# Side-chain swaps in an antibody Fv against a DUF4298 protein

The target was a DUF4298 domain-containing protein from Lactobacillales.

Target sequence: MESEARIQAMENHADRVAALLTDFSKSLEAYAKSQAAVNKLSDYYGSEEWYRDFEVSNQGVLPSDLKCGVLSEDQVYNLLTDNYELAIRMLEIATQVIQNY

Starting Fv, with heavy (HC) and light (LC) chains each numbered sequentially: VH: EVQLQESGPSLVKPSQTLSLTCSVTGDSVTSLYRSWIRKFPGNKLEYMGYINQKGGTLYHPSLKSRISITRDTSKNQYYLQLNSVTTEDTATYYCARSTRDYWGQGTSVTVSS VL: DIVLTQSPATLSVTPGDSVSLSCRASQSVGSYLHWYQQKSHESPRLLIKYASQSMSGIPSRFSGSGSGTDFTLSINSVETEDFGMYFCQQSDGRLTTFGGGTKLEIK

Here is the predicted structure of the unmutated complex.
């Protein structure tokens, strides 16, 4: 029956949309809370403290098992770049949603 | 568009110094870090070291006694110098800004008498 | 420095097979583990960042999983263009390091 098939298809869409909205809302809240950490990394990278810590790490006096990836040139830069590009993508999607409402 | 191109000798004798140049276009050599990476004949990759925006360097511990990475901002180039080479330094050498997308094409260097 | 051990060293397969490549770190690197492909006479290409995030333009048959010390690159239904070298790289230490590589070759 045409109505039955159409109702089933729309119920499937509704279930998928509801599940995606639930999962995305959780991730979006976590993302929003992470921006304080992003700001701390952004302030640190390229700061006087960052260069001082870089020089100390180059002296071989730090524990050999200490994680120092934030002193590499690429880890923090890549995280900040990835965050910025994600923000652009979110604006693109949000604009599309609003325009279709 | 950012481009990096390696240049230098393809053959170096043991005990000599290997000197390579990376020419940078589309970007300033001081805008980000600049690194050197090499690939050995057995397809093993080694990250040799880098020079940061303020000229600070970090080298692989096994190379620290004989490696130097420097730059010349007026030529927009940076350099690898590896002293006291042996046949074990035979490799393809790459310059890079980011391991993600900005590698040079690589230059093959053979260390042989 | 953090040693990355890749296995197997060589993997011989027929196009259409599905395969898994292993990378084991000498200490935890969290999710700071990345996968590269290198074909003959080419520069390495980043496939997967942060253990499981595919780079833009990478075929969906490539996927990454794992965290800490044990990581896997999976290729579902290998294609002829996939043959070459595969390297893992960690960025959790002061200096990045690469694994020894896995050669994917035609059987």
């Amino acid at each position: 029956m045409e109505s039955e098939a159409r109702i089933q298809a729309m119920e499937n869409h509704a279930d998928r949309v509801a599940a995606l909205l639930t999962d995305f809302s959780k991730s979006l809240e976590a993302y929003a809370k992470s921006q304080a950490a992003v700001n701390k990394l952004s302030d640190y990278y390229g700061s006087e403290e960052w260069y001082r810590d870089f020089e100390v790490s180059n002296q071989g006096v730090l524990p050999s098992d200490l994680k120092c990836g934030v002193l590499s040139e690429d880890q923090v830069y890549n995280l900040l770049t990835d965050n910025y590009e994600l923000a652009i993508r979110m604006l693109e999607i949000a604009t599309q949603v609003i325009q279709n409402y | 568009e950012v481009q990096l191109q390696e240049s230098g000798p393809s053959l170096v004798k043991p005990s000599q110094t290997l000197s390579l140049t990376c020419s940078v276009t589309g970007d300033s050599v001081t805008s980000l870090y600049r690194s050197w990476i090499r690939k050995f004949p057995g397809n093993k990759l080694e990250y040799m070291g880098y020079i940061n925006q303020k000229g600070g360097t970090l080298y692989h511990p096994s190379l620290k006694s004989r490696i130097s990475i420097t730059r010349d901002t007026s030529k927009n180039q940076y350099y690898l110098q590896l002293n006291s080479v042996t046949t074990e330094d035979t490799a393809t050498y790459y310059c890079a800004r980011s391991t993600r997308d900005y590698w040079g094409q690589g230059t093959s260097v053979t260390v042989s008498s | 420095d953090i040693v990355l051990t890749q296995s197997p060293a060589t993997l011989s397969v027929t196009p259409g097979d599905s395969v898994s490549l292993s990378c084991r770190a000498s200490q935890s690197v969290g999710s700071y583990l990345h996968w590269y492909q290198q074909k003959s006479h080419e520069s390495p290409r980043l496939l997967i960042k942060y253990a499981s995030q595919s780079m833009s333009g990478i075929p969906s048959r490539f996927s990454g999983s794992g965290s800490g010390t044990d990581f896997t690159l999976s290729i579902n239904s290998v294609e002829t263009e996939d043959f070459g070298m595969y390297f893992c790289q960690q960025s959790d230490g002061r200096l990045t390091t690469f694994g020894g590589g896995t050669k994917l070759e035609i059987k």

All structures and binding outcomes here were computed, and none was measured experimentally.

## The heavy-chain loops and their light-chain neighbours

Swapping HC Leu32 to Ile and HC Leu58 to Phe made predicted binding much weaker than for the starting Fv, which remained the current lead. The leucines had rested against target Tyr77 and Phe54, respectively. Both replacements were also hydrophobic, and with no reliable placement of the new binder, the loss went unexplained.

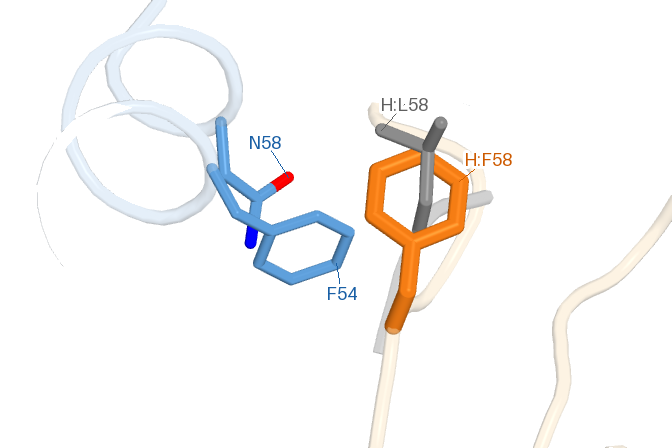
HC Leu58 to Phe, overlaid on the earlier pose, with the old side chain gray, the new one orange, and target Phe54 and Asn58 blue. Only one of the repeated predictions is pictured each time, with dashes for its possible hydrogen bonds; the discussion ignores those that don't recur across predictions.

A design with HC Tyr33 to Gln and LC Tyr50 to Phe was predicted to bind far worse. HC Tyr33 had lain against target Glu73 and Asp74, and LC Tyr50 against target Leu79. One swap removed a ring and the other a hydroxyl, but the uncertain model could not show which mattered.

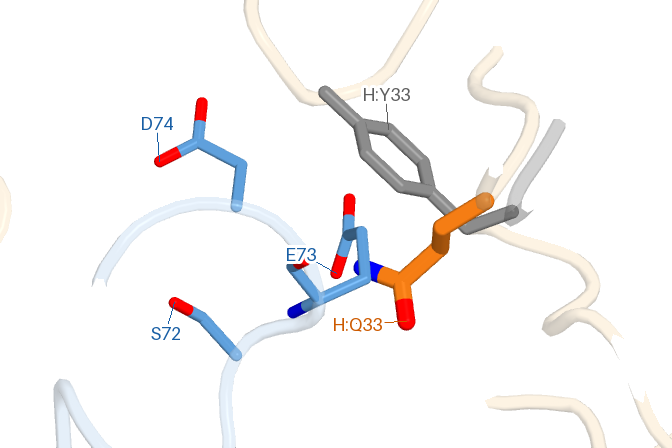
HC Tyr33 to Gln, overlaid on the earlier pose beside target Ser72, Glu73 and Asp74.

Combining HC Tyr33 to Leu, LC Asp92 to Tyr and LC Arg94 to Met brought a large predicted loss. LC Asp92 had formed a salt bridge with target Lys67, while LC Arg94 had touched target Ser57 and Cys68. The new contacts were unresolved, although a neutral tyrosine could not have kept that charge pair.

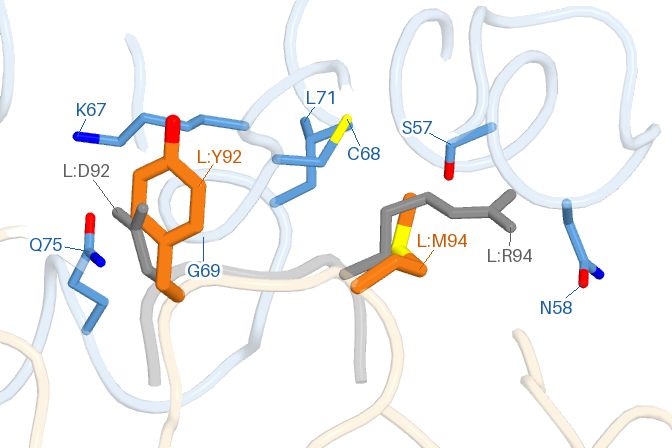
LC Arg94 to Met and LC Asp92 to Tyr, overlaid on the earlier pose near target Ser57, Lys67 and Cys68.

With HC Leu32 to Phe, HC Gly56 to Ser and LC Tyr32 to Pro, predicted binding was about the same, and the swaps were not kept. HC Phe32 still met target Tyr77 and LC Pro32 still met target Gln75, while HC Ser56 made no lasting contact. Gains elsewhere, including a hydrogen bond from LC Ser91 to target Asp74, may have offset lost packing against target Asp74 and Leu79.

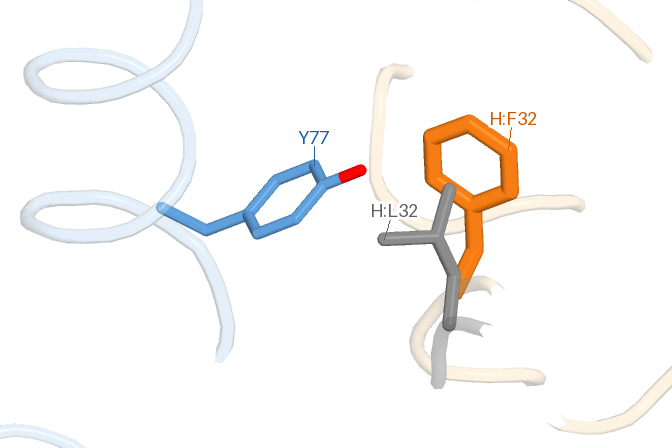
HC Leu32 to Phe beside target Tyr77, with the old binder overlaid on the new pose.

HC Tyr33 to Leu, HC Arg100 to Asn and LC Asp92 to Tyr were together expected to reduce affinity sharply. No dependable complex emerged. The swaps removed the charges behind the salt bridges from HC Arg100 to target Asp82 and from LC Asp92 to target Lys67, a plausible cost alongside the missing HC Tyr33 ring.

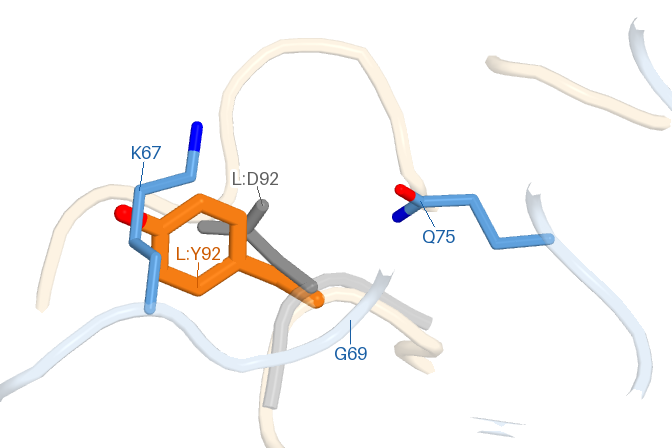
LC Asp92 to Tyr, overlaid on the earlier pose near target Lys67, Gly69 and Gln75.

Pairing HC Tyr33 to Phe with HC Leu58 to Arg left predicted binding essentially unchanged. HC Phe33 kept target Glu73, left Asp74, and reached Tyr45, Trp50 and Ser72. HC Arg58 stayed against target Phe54 and hydrogen-bonded to Ser57, Asn58 and the Leu71 backbone. These added contacts brought no evident advantage, and the starting Fv remained the current lead.

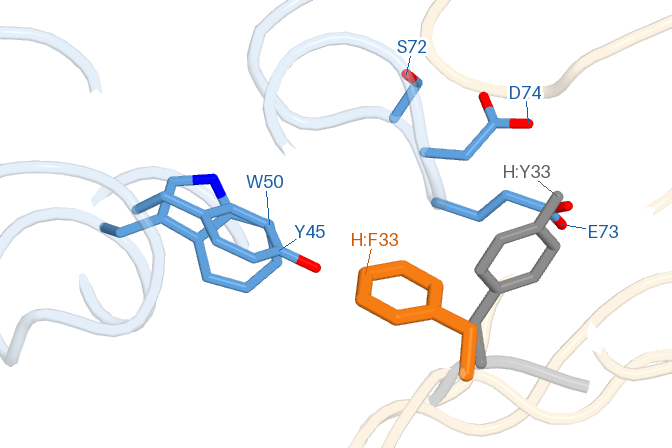
HC Tyr33 to Phe among target Tyr45, Trp50, Ser72, Glu73 and Asp74.

## CDR-L3 and the target loop around Lys67

Predicted binding was much weaker with HC Tyr33 to Phe, LC Tyr32 to Asn and LC Arg94 to Thr. The original LC residues had contacted target Gln75, Ser57 and Cys68, but their replacements could not be placed with confidence. Since HC Phe33 had been tolerated in the preceding design, the smaller LC side chains seemed the likelier cause.

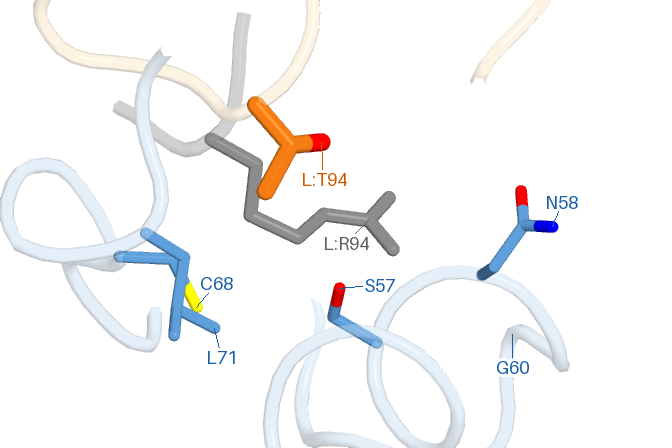
LC Arg94 to Thr near target Ser57, Asn58, Cys68 and Leu71.

The design carrying HC Lys54 to Phe and LC Asp92 to Gln was predicted to bind far worse. HC Lys54 had leaned on target Tyr51, and LC Asp92 had paired with target Lys67. Glutamine offered polarity without the complementary charge, a possible contributor, though the binding geometry was uncertain.

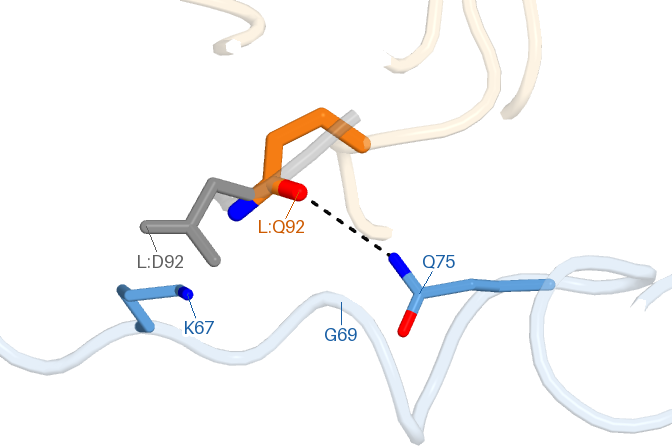
LC Asp92 to Gln beside target Lys67, Gly69 and Gln75.

HC Arg100 to Leu, LC Gly93 to Ser and LC Leu95 to His produced a large predicted loss and no trustworthy pose. LC Gly93 had only grazed target Cys68 and Gly69, and LC Leu95 had lacked a consistent partner. HC Arg100 had engaged target Asn78 and Asp82, so losing its charge was one explanation, and a distorted LC loop another.

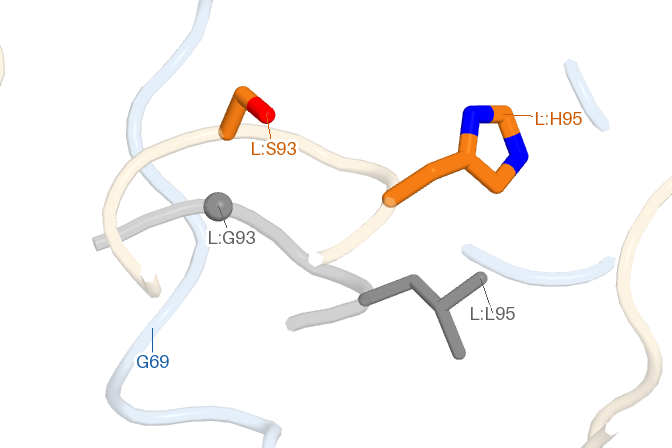
LC Gly93 to Ser and LC Leu95 to His, overlaid on the earlier pose near target Gly69.

Swapping LC Asp92 to Glu and LC Arg94 to Tyr was predicted to weaken binding greatly. Retaining a negative charge for target Lys67 was therefore not enough in this pair. The longer acid, or a ring replacing arginine beside target Ser57 and Cys68, may have fitted poorly, but the model was too uncertain to tell.

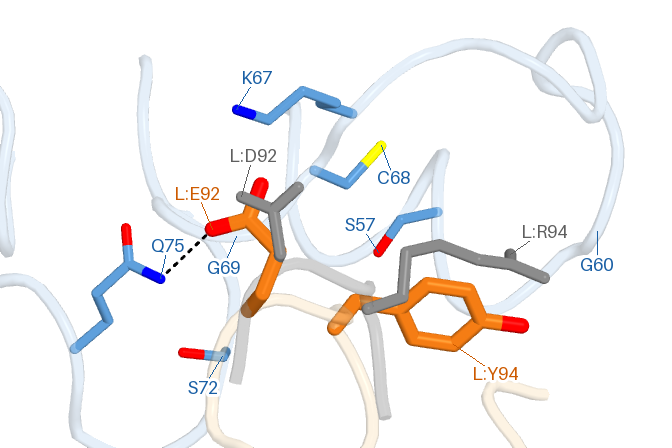
LC Arg94 to Tyr and LC Asp92 to Glu near target Ser57, Lys67, Cys68 and Gly69.

With HC Leu32 to Asp, LC Asp92 to Tyr and LC Gly93 to Ser, predicted binding was far weaker. The new arrangement was unresolved. Possible costs included putting a charge where leucine had met the ring of target Tyr77, and giving up the salt bridge to target Lys67.

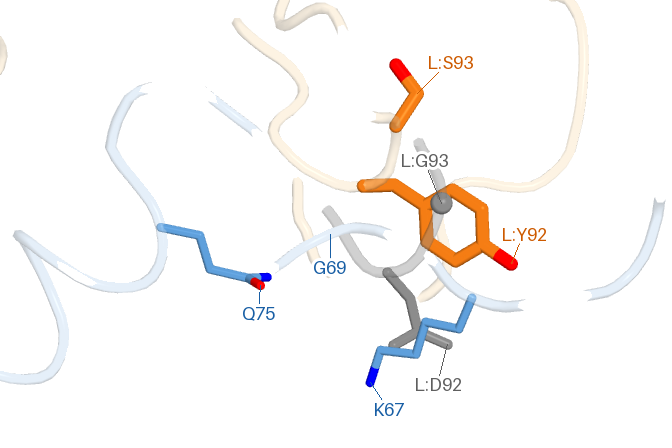
LC Asp92 to Tyr and LC Gly93 to Ser beside target Lys67, Gly69 and Gln75.

## The target helices and their acidic residues

LC Tyr32 to His and LC Lys49 to Arg were together expected to reduce affinity. LC His32 kept the contact with target Gln75, and LC Arg49, a framework residue, kept the salt bridge to target Asp82. However, HC Arg100 lost its hold on target Asn78 and Asp82, perhaps because the bulkier LC Arg49 competed for the same acid.

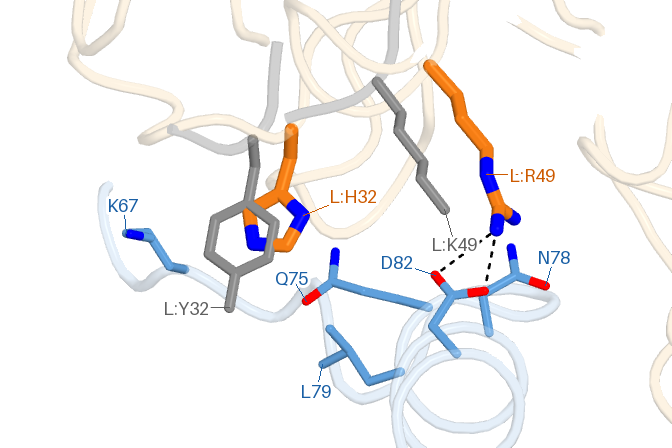
LC Tyr32 to His and LC Lys49 to Arg near target Gln75, Asn78, Leu79 and Asp82.

A design with HC Tyr33 to Ile and HC Gln53 to Leu was predicted to bind worse. HC Ile33 touched target Glu73 but no longer Asp74. HC Gln53 had brushed target Tyr45 and Tyr51, whereas leucine brushed only Tyr51. New contacts from HC Tyr47 and HC Tyr50 apparently did not compensate.

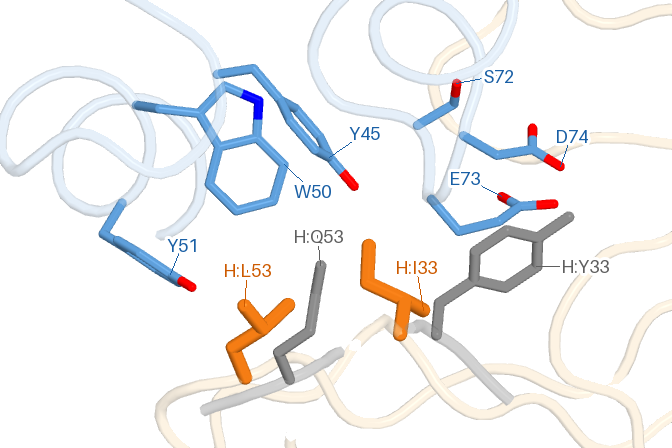
HC Tyr33 to Ile and HC Gln53 to Leu among target Tyr45, Tyr51, Glu73 and Asp74.

HC Thr57 to Asn, LC Asp92 to Ala and LC Arg94 to Ser gave a predicted loss, leaving the starting Fv as the current lead. HC Thr57 had made only glancing contact with target Phe54 and Asn58. The shortened LC side chains probably gave up more, at target Lys67, Ser57 and Cys68, although no reliable structure confirmed this.

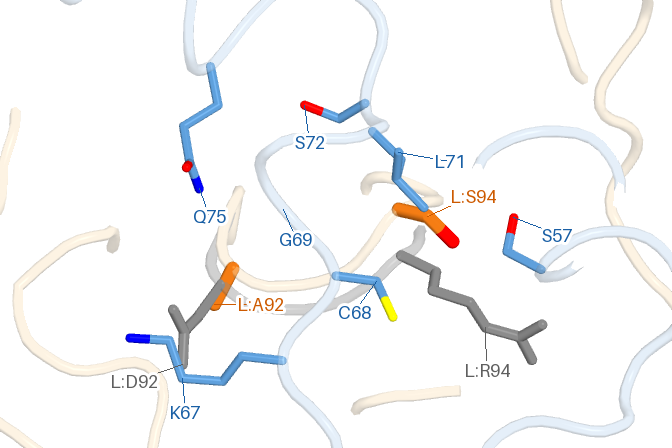
LC Arg94 to Ser and LC Asp92 to Ala near target Ser57, Lys67, Cys68 and Gly69.

Swapping HC Lys54 to Arg and HC Leu58 to Tyr was predicted to strengthen binding, and this design became the current lead. HC Arg54 retained the packing against target Tyr51 and added a salt bridge to Glu48, plausibly through its longer reach. HC Tyr58 contacted target Asn58 instead of Phe54, which HC Asn52 now met. HC Tyr47 and HC Tyr50 also gained contacts, while LC Asp92 lost its backbone hydrogen bond to target Gly69. The new charge pair may have helped, but neither swap was tested alone.

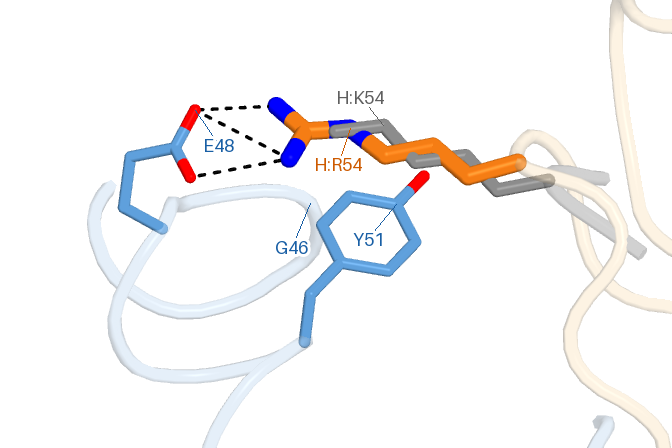
HC Lys54 to Arg beside target Gly46, Glu48 and Tyr51.

When HC Leu32 to Tyr, HC Tyr33 to Phe and LC Ser91 to Asn were added to the current lead, predicted binding was stronger, and all three were kept. HC Tyr32 set an aromatic ring against target Tyr77. HC Phe33 gave up a hydrogen bond to the target Glu73 backbone and contact with Asp74, settling against Trp50, Ser72 and Glu73. LC Asn91 preserved the backbone hydrogen bond to target Gln75 and added a bond to Asp74. Elsewhere, HC Tyr47 bonded to target Glu73, LC Asp92 regained target Gly69, and LC Arg94 exchanged a bond to target Leu71 for one to Asn58, which HC Tyr58 no longer touched. Closer aromatic packing and a new partner for target Asp74 may have acted together, but their contributions could not be separated.

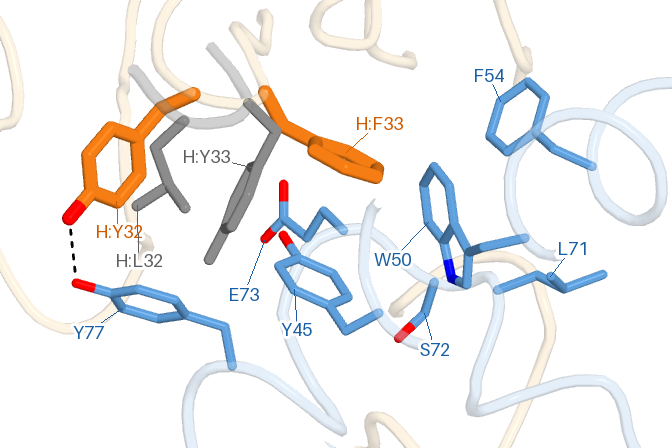
HC Tyr33 to Phe and HC Leu32 to Tyr among target Trp50, Ser72, Glu73 and Tyr77.

## The interface as a whole

The best design carried HC Leu32 to Tyr, HC Tyr33 to Phe, HC Lys54 to Arg, HC Leu58 to Tyr and LC Ser91 to Asn. It was predicted to bind far better than the starting Fv, with moderate confidence in the modelled interface.

Best design: VH: EVQLQESGPSLVKPSQTLSLTCSVTGDSVTSYFRSWIRKFPGNKLEYMGYINQRGGTYYHPSLKSRISITRDTSKNQYYLQLNSVTTEDTATYYCARSTRDYWGQGTSVTVSS VL: DIVLTQSPATLSVTPGDSVSLSCRASQSVGSYLHWYQQKSHESPRLLIKYASQSMSGIPSRFSGSGSGTDFTLSINSVETEDFGMYFCQQNDGRLTTFGGGTKLEIK

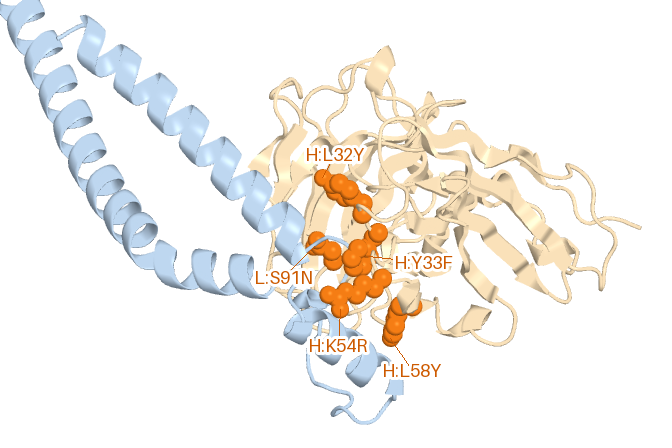
The whole final complex, with the target pale blue, the binder pale orange, and side chains that differ from the start as orange spheres.

The predictions favored complementary charges across the site: HC Arg54 for target Glu48, HC Arg100 and LC Lys49 for target Asp82, and LC Asp92 for target Lys67. Between these, they favored aromatic packing, with HC Tyr32 on target Tyr77, HC Phe33 on target Trp50, HC Tyr50 on target Phe54, and LC Tyr32 and Tyr50 on target Leu79. Hydrogen-bond donors completed the interface, notably LC Asn91 for target Asp74 and the long LC Arg94 for target Ser57 and Asn58.

The predictions disfavored every design that replaced LC Asp92, LC Arg94 or HC Arg100, or put a non-aromatic residue at HC position 33. Because swaps always came in groups, these preferences were inferences. Overall, the predictions favored preserving those charged side chains and that ring while adjusting the contacts around them.